# Reviewing a minibinder against a Fic family protein

A phenylalanine marks the middle of this site, on a target helix that also presents an arginine and a lysine. The target is a Fic family protein from Thomasclavelia ramosa, possibly a single domain of it, and the binder has 83 residues.

Target sequence: MISGVDLKSAQPWEVDSKIEELLKQWEDSGKTFEDIIKFHAQFENIHPYQDGNGRIGRFIMLKQCVENDLDLILIDDQYSREYKKALYIAQSKKDYTMISDVFKKCQSLLDQKLEFLNETIEYINQNRIEMNKQSM

Starting binder: MTKKEFIEIFNSFSPEMQKKIGIAQPAILQGADDDDDDFSDSQIAIILSLLTKEEKIELAKKFFNFFANQSNISPEIRRRLLR

All structures and binding effects here are model predictions, not experimental findings. Each step mutates the best design so far, called the reference, and is compared with it. Mutated residues belong to the binder, and the residues they contact belong to the target.

## 1. A45->L, A60->Y, I77->G, R80->K

A45 grazes target L74, L110 and L114, and A60 rests on L62 and K63. I77 contacts I19 and E20, while R80 pairs with E20 and E27. Of the two designs, the better predicted binder is the reference, by far. The variant has no reliable pose, so crowding by tyrosine or helix weakening by glycine can only be guesses.

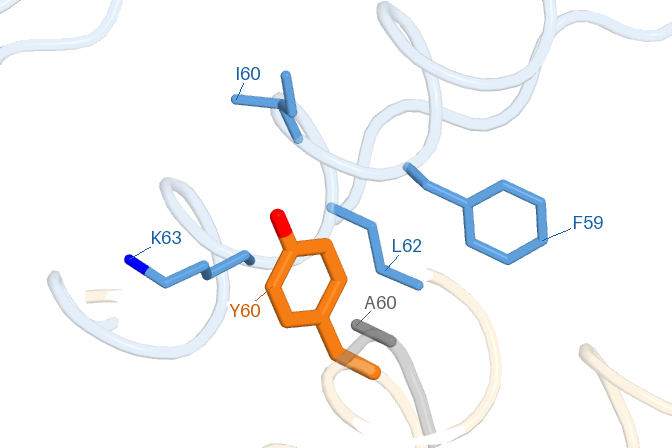
A60->Y near target F59, I60, L62 and K63, with the old side chain gray, the new one orange and target residues blue. The close-ups each come from a single predicted structure, whose polar contacts are dashed; the description keeps to bonds found in a majority of the models.

## 2. A27->E, I73->M

A27 makes no lasting contact, and I73, in a loop, lies against target P48 and Y49. The predicted effect on binding is favorable, and this variant becomes the reference. M73 keeps Y49 and reaches I56, and binder L81 gains target I60. Flexible methionine may fit this hydrophobic patch better, though E27, still without a partner, could contribute indirectly.

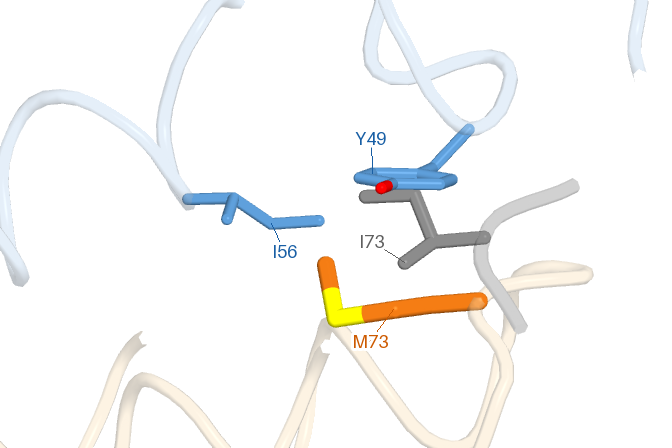
I73->M with target Y49 and I56, the old binder overlaid on the new pose.

## 3. S42->D, F67->E

S42 brushes target K113 and L117, while F67 covers R55, I56 and F59. What follows in the model is a large impairment of binding. D42 forms a salt bridge with K113, and binder E67 forms one with R55 but leaves F59. The charge pairs probably cannot repay the lost aromatic packing.

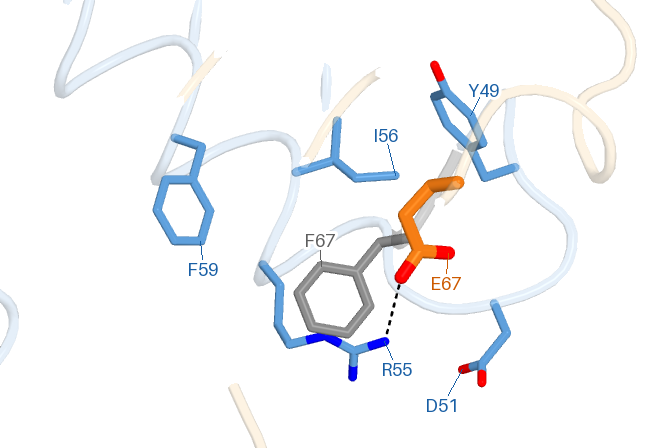
F67->E among target Y49, D51, R55, I56 and F59.

## 4. S49->W, R83->V

S49 only just reaches target L114 and I121, and R83 hydrogen-bonds to K63 through its backbone. The reference is predicted to bind better than the variant. W49 settles against both hydrophobic residues and V83 keeps the backbone bond, but binder L81 loses target I60. Accommodating tryptophan may cost packing elsewhere.

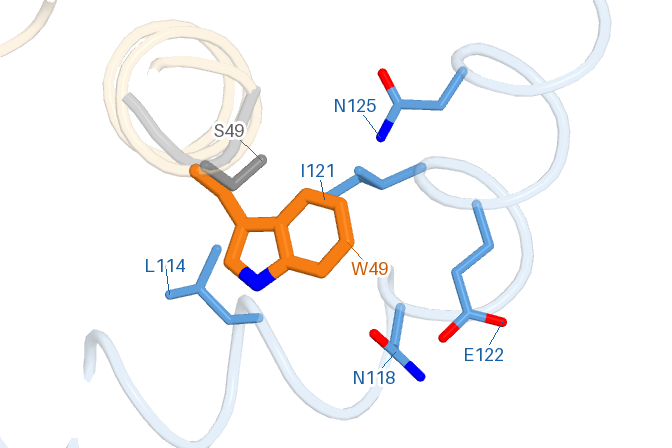
S49->W near target L114, N118, I121, E122 and N125.

## 5. I44->V, F67->I

I44 lightly touches target L74, and F67 spans R55, I56 and F59. The computed effect on binding is detrimental. V44 remains marginal, while I67 picks up G52 and gives up F59. This suggests that hydrophobicity alone is insufficient at binder position 67, where the ring's reach may matter.

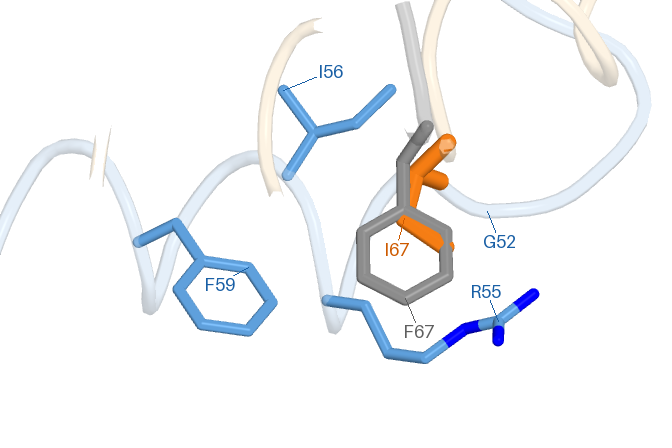
I67 in place of F67 (F67->I), with target G52, R55, I56 and F59.

## 6. K20->W, K56->L, A60->I, A68->I

K20 sits near the like-charged target R128, K56 contacts V66 and L72, A60 meets L62 and K63, and A68 grazes I56. Predicted binding falls sharply. W20 and I68 find no steady partner, L56 retains only V66, and binder I60 keeps alanine's partners. The added hydrophobic bulk apparently buys little.

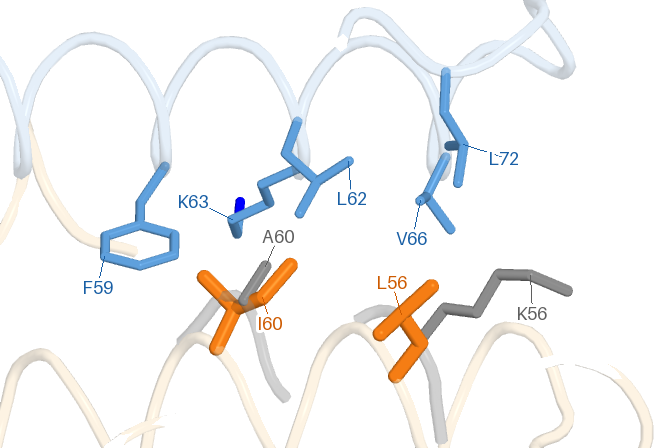
A60->I and K56->L beside target F59, L62, K63, V66 and L72.

## 7. K20->Q, I46->V, K53->M, F67->I

K20 neighbors target R128, and I46 contacts L117. K53 lies along V66 and E67 and pairs with D69, while F67 covers R55, I56 and F59. The better predicted binder is the reference, by a wide margin. No dependable pose emerges, although removing both a salt bridge and the ring is a plausible cause.

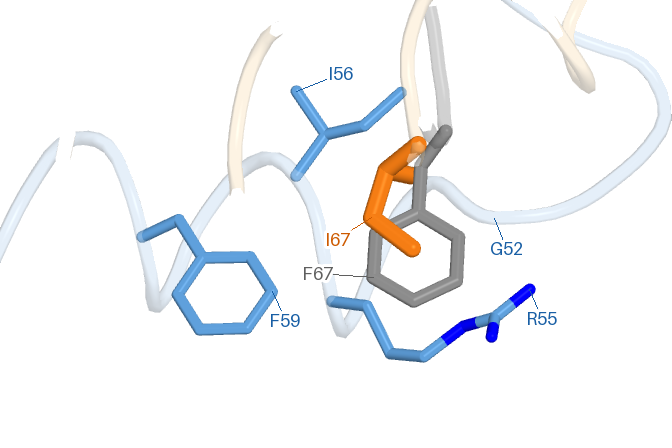
F67->I near target G52, R55, I56 and F59.

## 8. D41->P, S42->V, S49->M, I77->M

D41 pairs with target K113 but sits near the acidic D76 and D77. S42 and S49 skim the helix bearing K113 and L114, and I77 contacts D16, I19 and E20. The modelled effect on binding is favorable, and all these mutations enter the reference.

P41 rests on target L74 and D76, V42 on K113, M49 on L114, and M77 on D16 and I19. Relief of charge repulsion and better nonpolar packing could both help, but no mutation is isolated.

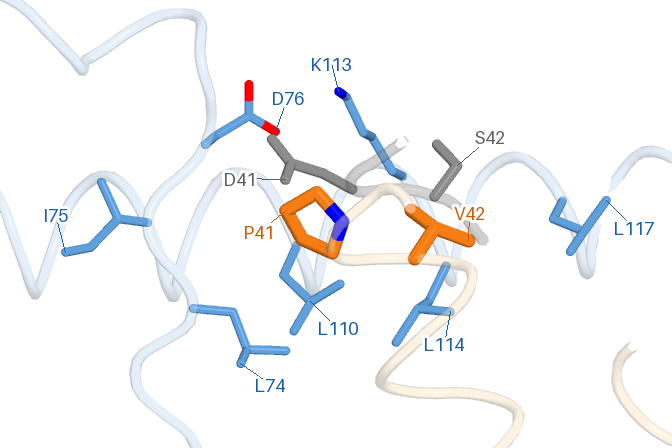
D41->P and S42->V with target L74, I75, D76, L110, K113, L114 and L117.

## 9. E5->Y, F67->H, A68->K, L82->E

E5 forms a salt bridge with target R55, F67 contacts R55 and F59, A68 brushes I56, and L82 holds K63 through packing and a backbone hydrogen bond. A large predicted impairment follows. Y5 and K68 lack steady contacts, H67 hydrogen-bonds to R55 but loses F59, and E82 trades K63 for Y49. The new polar bonds seem poor compensation.

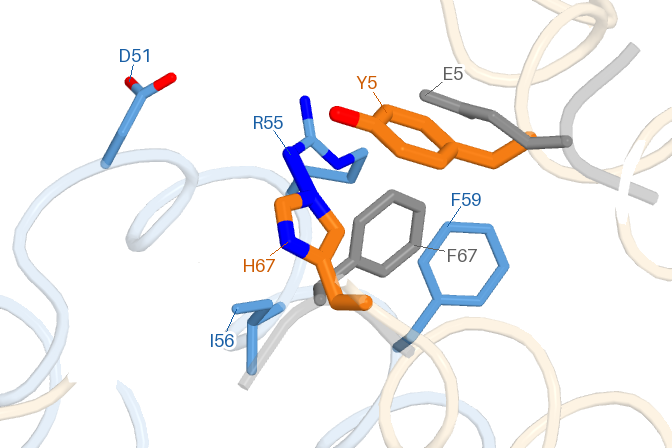
F67->H and E5->Y around target D51, R55, I56 and F59.

## 10. A68->L, L82->A

A68 is at the edge of target I56, and L82 both leans on K63 and bonds to it. Of the two designs, the model favors the reference for binding. L68 now contacts I56 while binder M73 loses it, and A82 scarcely reaches K63. Competition for I56 or the looser hold on K63 may be responsible.

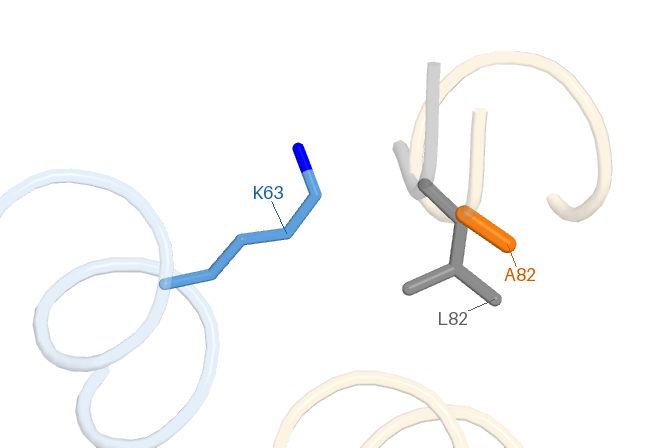
L82->A beside target K63.

## 11. V42->A, A45->V, M49->E, F63->L

These residues contact target K113, L110, L114 and F59, respectively. The predicted effect on binding is detrimental. V45 adds L114 and L117, E49 adds I121, and L63 keeps F59. However, A42 leaves K113, and binder P41 and I44 lose L74. Helix 4 may sit less well, with an acid facing hydrophobic residues.

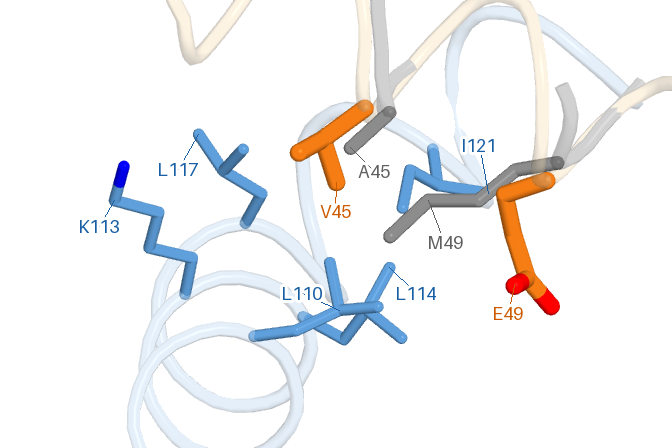
A45->V and M49->E with target L110, K113, L114, L117 and I121, the old binder overlaid on the new pose.

## 12. I46->M, F64->K, A68->S, R83->F

F64 lies on target I56 and I60. The others make glancing contacts: I46 with L114 and L117, A68 with I56, and R83 with K63. The result is weaker predicted binding. M46 engages L117, but the pose shifts, K64 only grazes F59, and binder K53 and I57 lose V66. Lysine probably suits the isoleucine patch poorly.

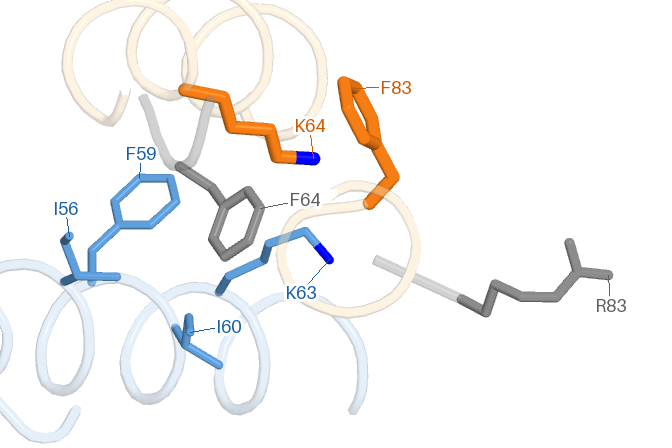
F64->K and R83->F near target I56, F59, I60 and K63.

## 13. S71->A, P75->K

S71 skims target N53 and I56, and P75 has no steady partner. Neither design is clearly the better predicted binder, so the reference stays. A71 gains target Y49, K75 remains unengaged, and binder L48 loses L72. These positions appear peripheral.

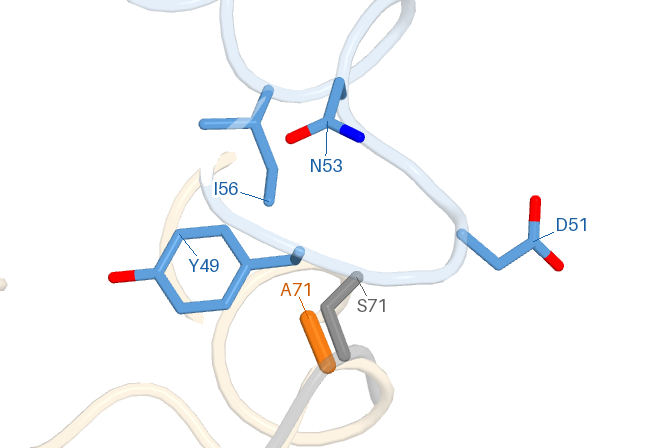
S71->A among target Y49, D51, N53 and I56.

## 14. I44->L, R80->K

I44 contacts target L74, and R80 is now only loosely near D16 and L23. The computed effect on binding is neutral, and neither mutation is kept. L44 preserves the L74 contact, and K80 forms a salt bridge with E20. Water may compete for that pair, limiting its value.

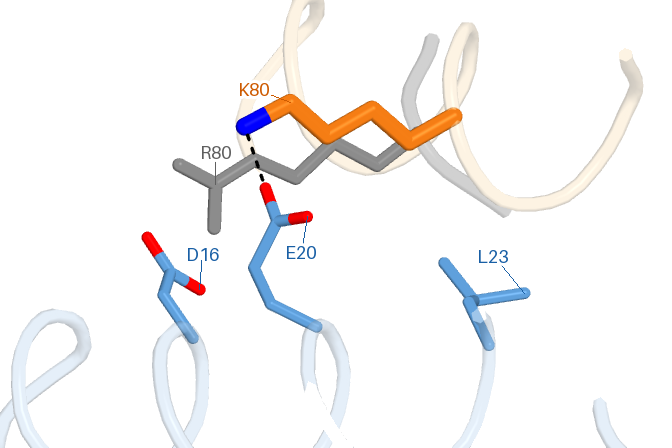
R80->K with target D16, E20 and L23.

## 15. K53->R, A60->L, K61->R, M73->F

K53 engages target V66, E67 and D69. A60 meets L62 and K63, K61 runs along K63, and M73 touches I56. Predicted binding is impaired. F73 spreads across V15, I19, F43, H47 and I56, and L60 keeps its partners. Yet R53 loses V66 and the D69 salt bridge, and R61 brings its charge near K63, costs that may outweigh the extra packing.

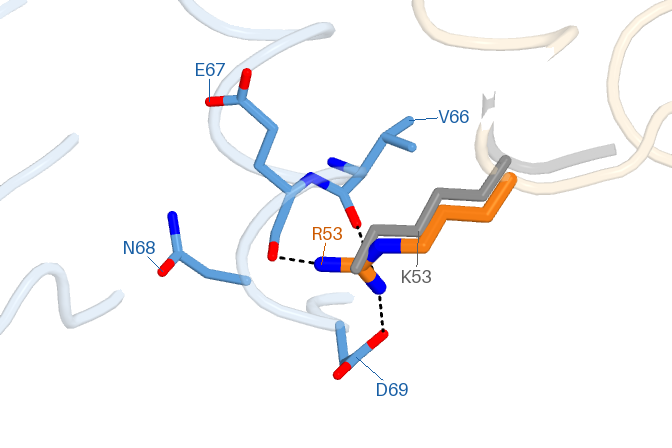
K53->R beside target V66, E67, N68 and D69.

## 16. I9->V, L48->A, F63->M, M77->L

I9 has no steady contact, while L48 meets target L72, F63 meets F59, and M77 meets D16 and I19. The designs are predicted to bind about equally, leaving the reference unchanged. A48 loosens from L72, M63 keeps F59, and L77 keeps I19. These positions seem to allow some hydrophobic variation.

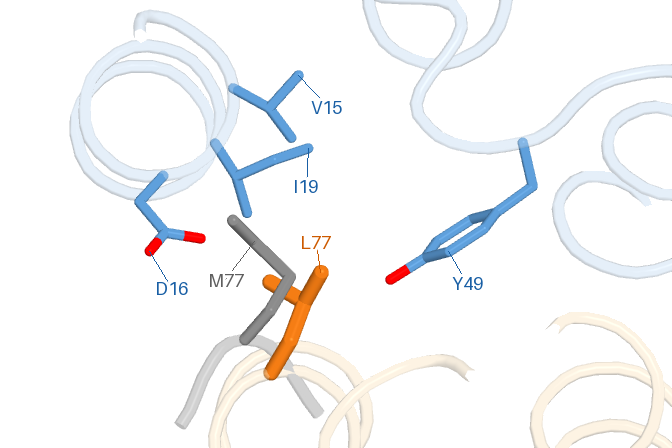
M77->L near target V15, D16, I19 and Y49.

## 17. F63->L, R83->L

F63 rests against target F59, and R83 just brushes K63. The modelled effect on binding is detrimental. Both leucines keep the same partners, so the contacts do not explain the decline. Since methionine is tolerated at binder position 63 in step 16, branched leucine may simply fit less well.

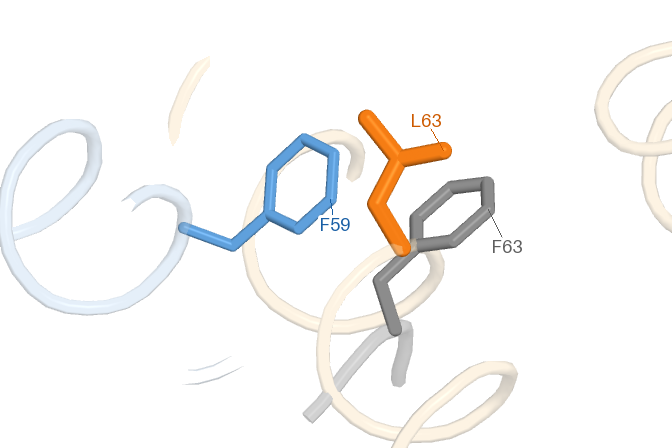
F63->L against target F59.

## 18. E5->Y, K53->L

E5 pairs with target R55. K53 pairs with D69, hydrogen-bonds to the E67 backbone and lies along V66. What follows is a drop in predicted binding. Y5 hardly reaches R55, L53 keeps only V66, and binder I57 loses V66. The missing salt bridges are the likely cause, though their shares cannot be separated.

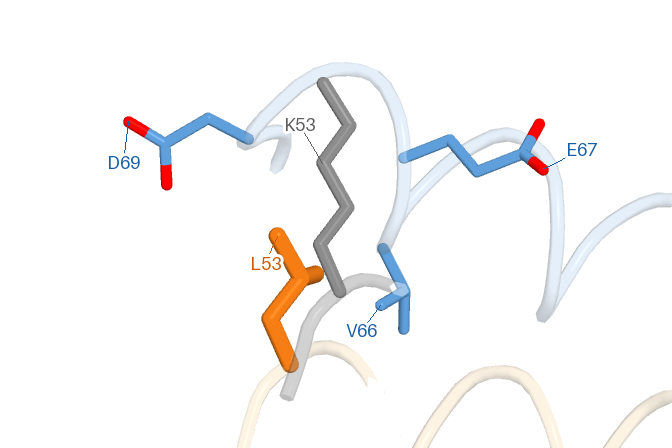
K53->L with target V66, E67 and D69.

## 19. A45->I, K53->M, L81->Y, L82->Q

A45 contacts target L110, K53 engages V66, E67 and D69, L81 nestles among I19, F43 and I60, and L82 holds K63. The reference is by far the better predicted binder. The variant yields no trustworthy pose. Crowding at binder positions 45 and 81, or the lost lysine charge, could account for this.

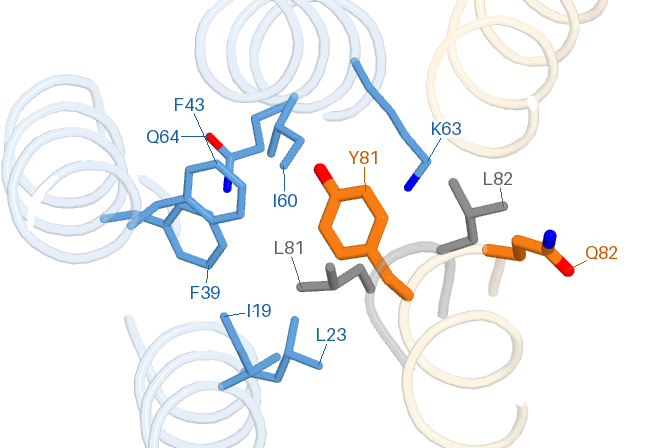
L81->Y and L82->Q among target I19, L23, F39, F43, I60, K63 and Q64.

## The resulting design

The best design comes from step 8 and carries A27->E, D41->P, S42->V, S49->M, I73->M and I77->M. It is predicted to bind far better than the starting design, with a confidently modelled interface.

Final binder: MTKKEFIEIFNSFSPEMQKKIGIAQPEILQGADDDDDDFSPVQIAIILMLLTKEEKIELAKKFFNFFANQSNMSPEMRRRLLR

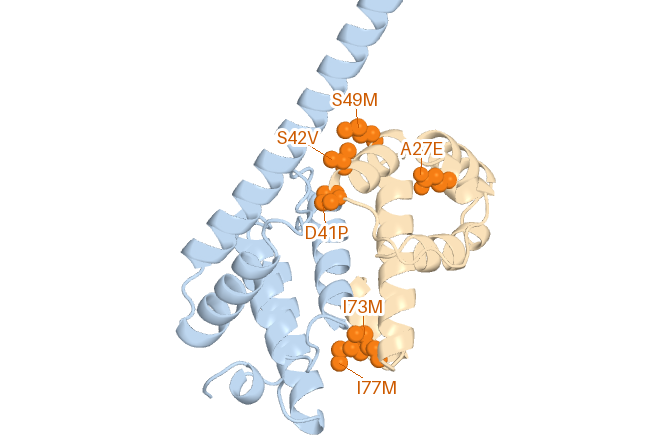
The final complex, with the target pale blue, the binder pale orange and side chains that differ from the start as orange spheres.

## What this target wants

The predictions favor a hydrophobic center on binder helix 5: F67 against target R55 and F59, F64 on I56 and I60, and phenylalanine or possibly methionine at position 63. They favor keeping binder A60 small beside target L62 and K63. Around that center, they favor binder E5 paired with target R55, and binder K53 with D69.

On helix 4, modest nonpolar side chains fare best: binder P41, V42, A45 and M49 facing target L74, K113, L110 and L114. Toward the C-terminus, the favored residues are binder M73 on target I56, methionine or leucine at position 77 on I19, L81 among I19, F43 and I60, and L82 on K63.

The predictions argue against replacing F64, F67 or K53, enlarging A45 or A60, or placing an acid at binder position 41 near target D76 and D77. Because the mutations come in groups, these preferences are inferences. Throughout, an added contact is a poor guide to predicted binding when existing packing is lost elsewhere.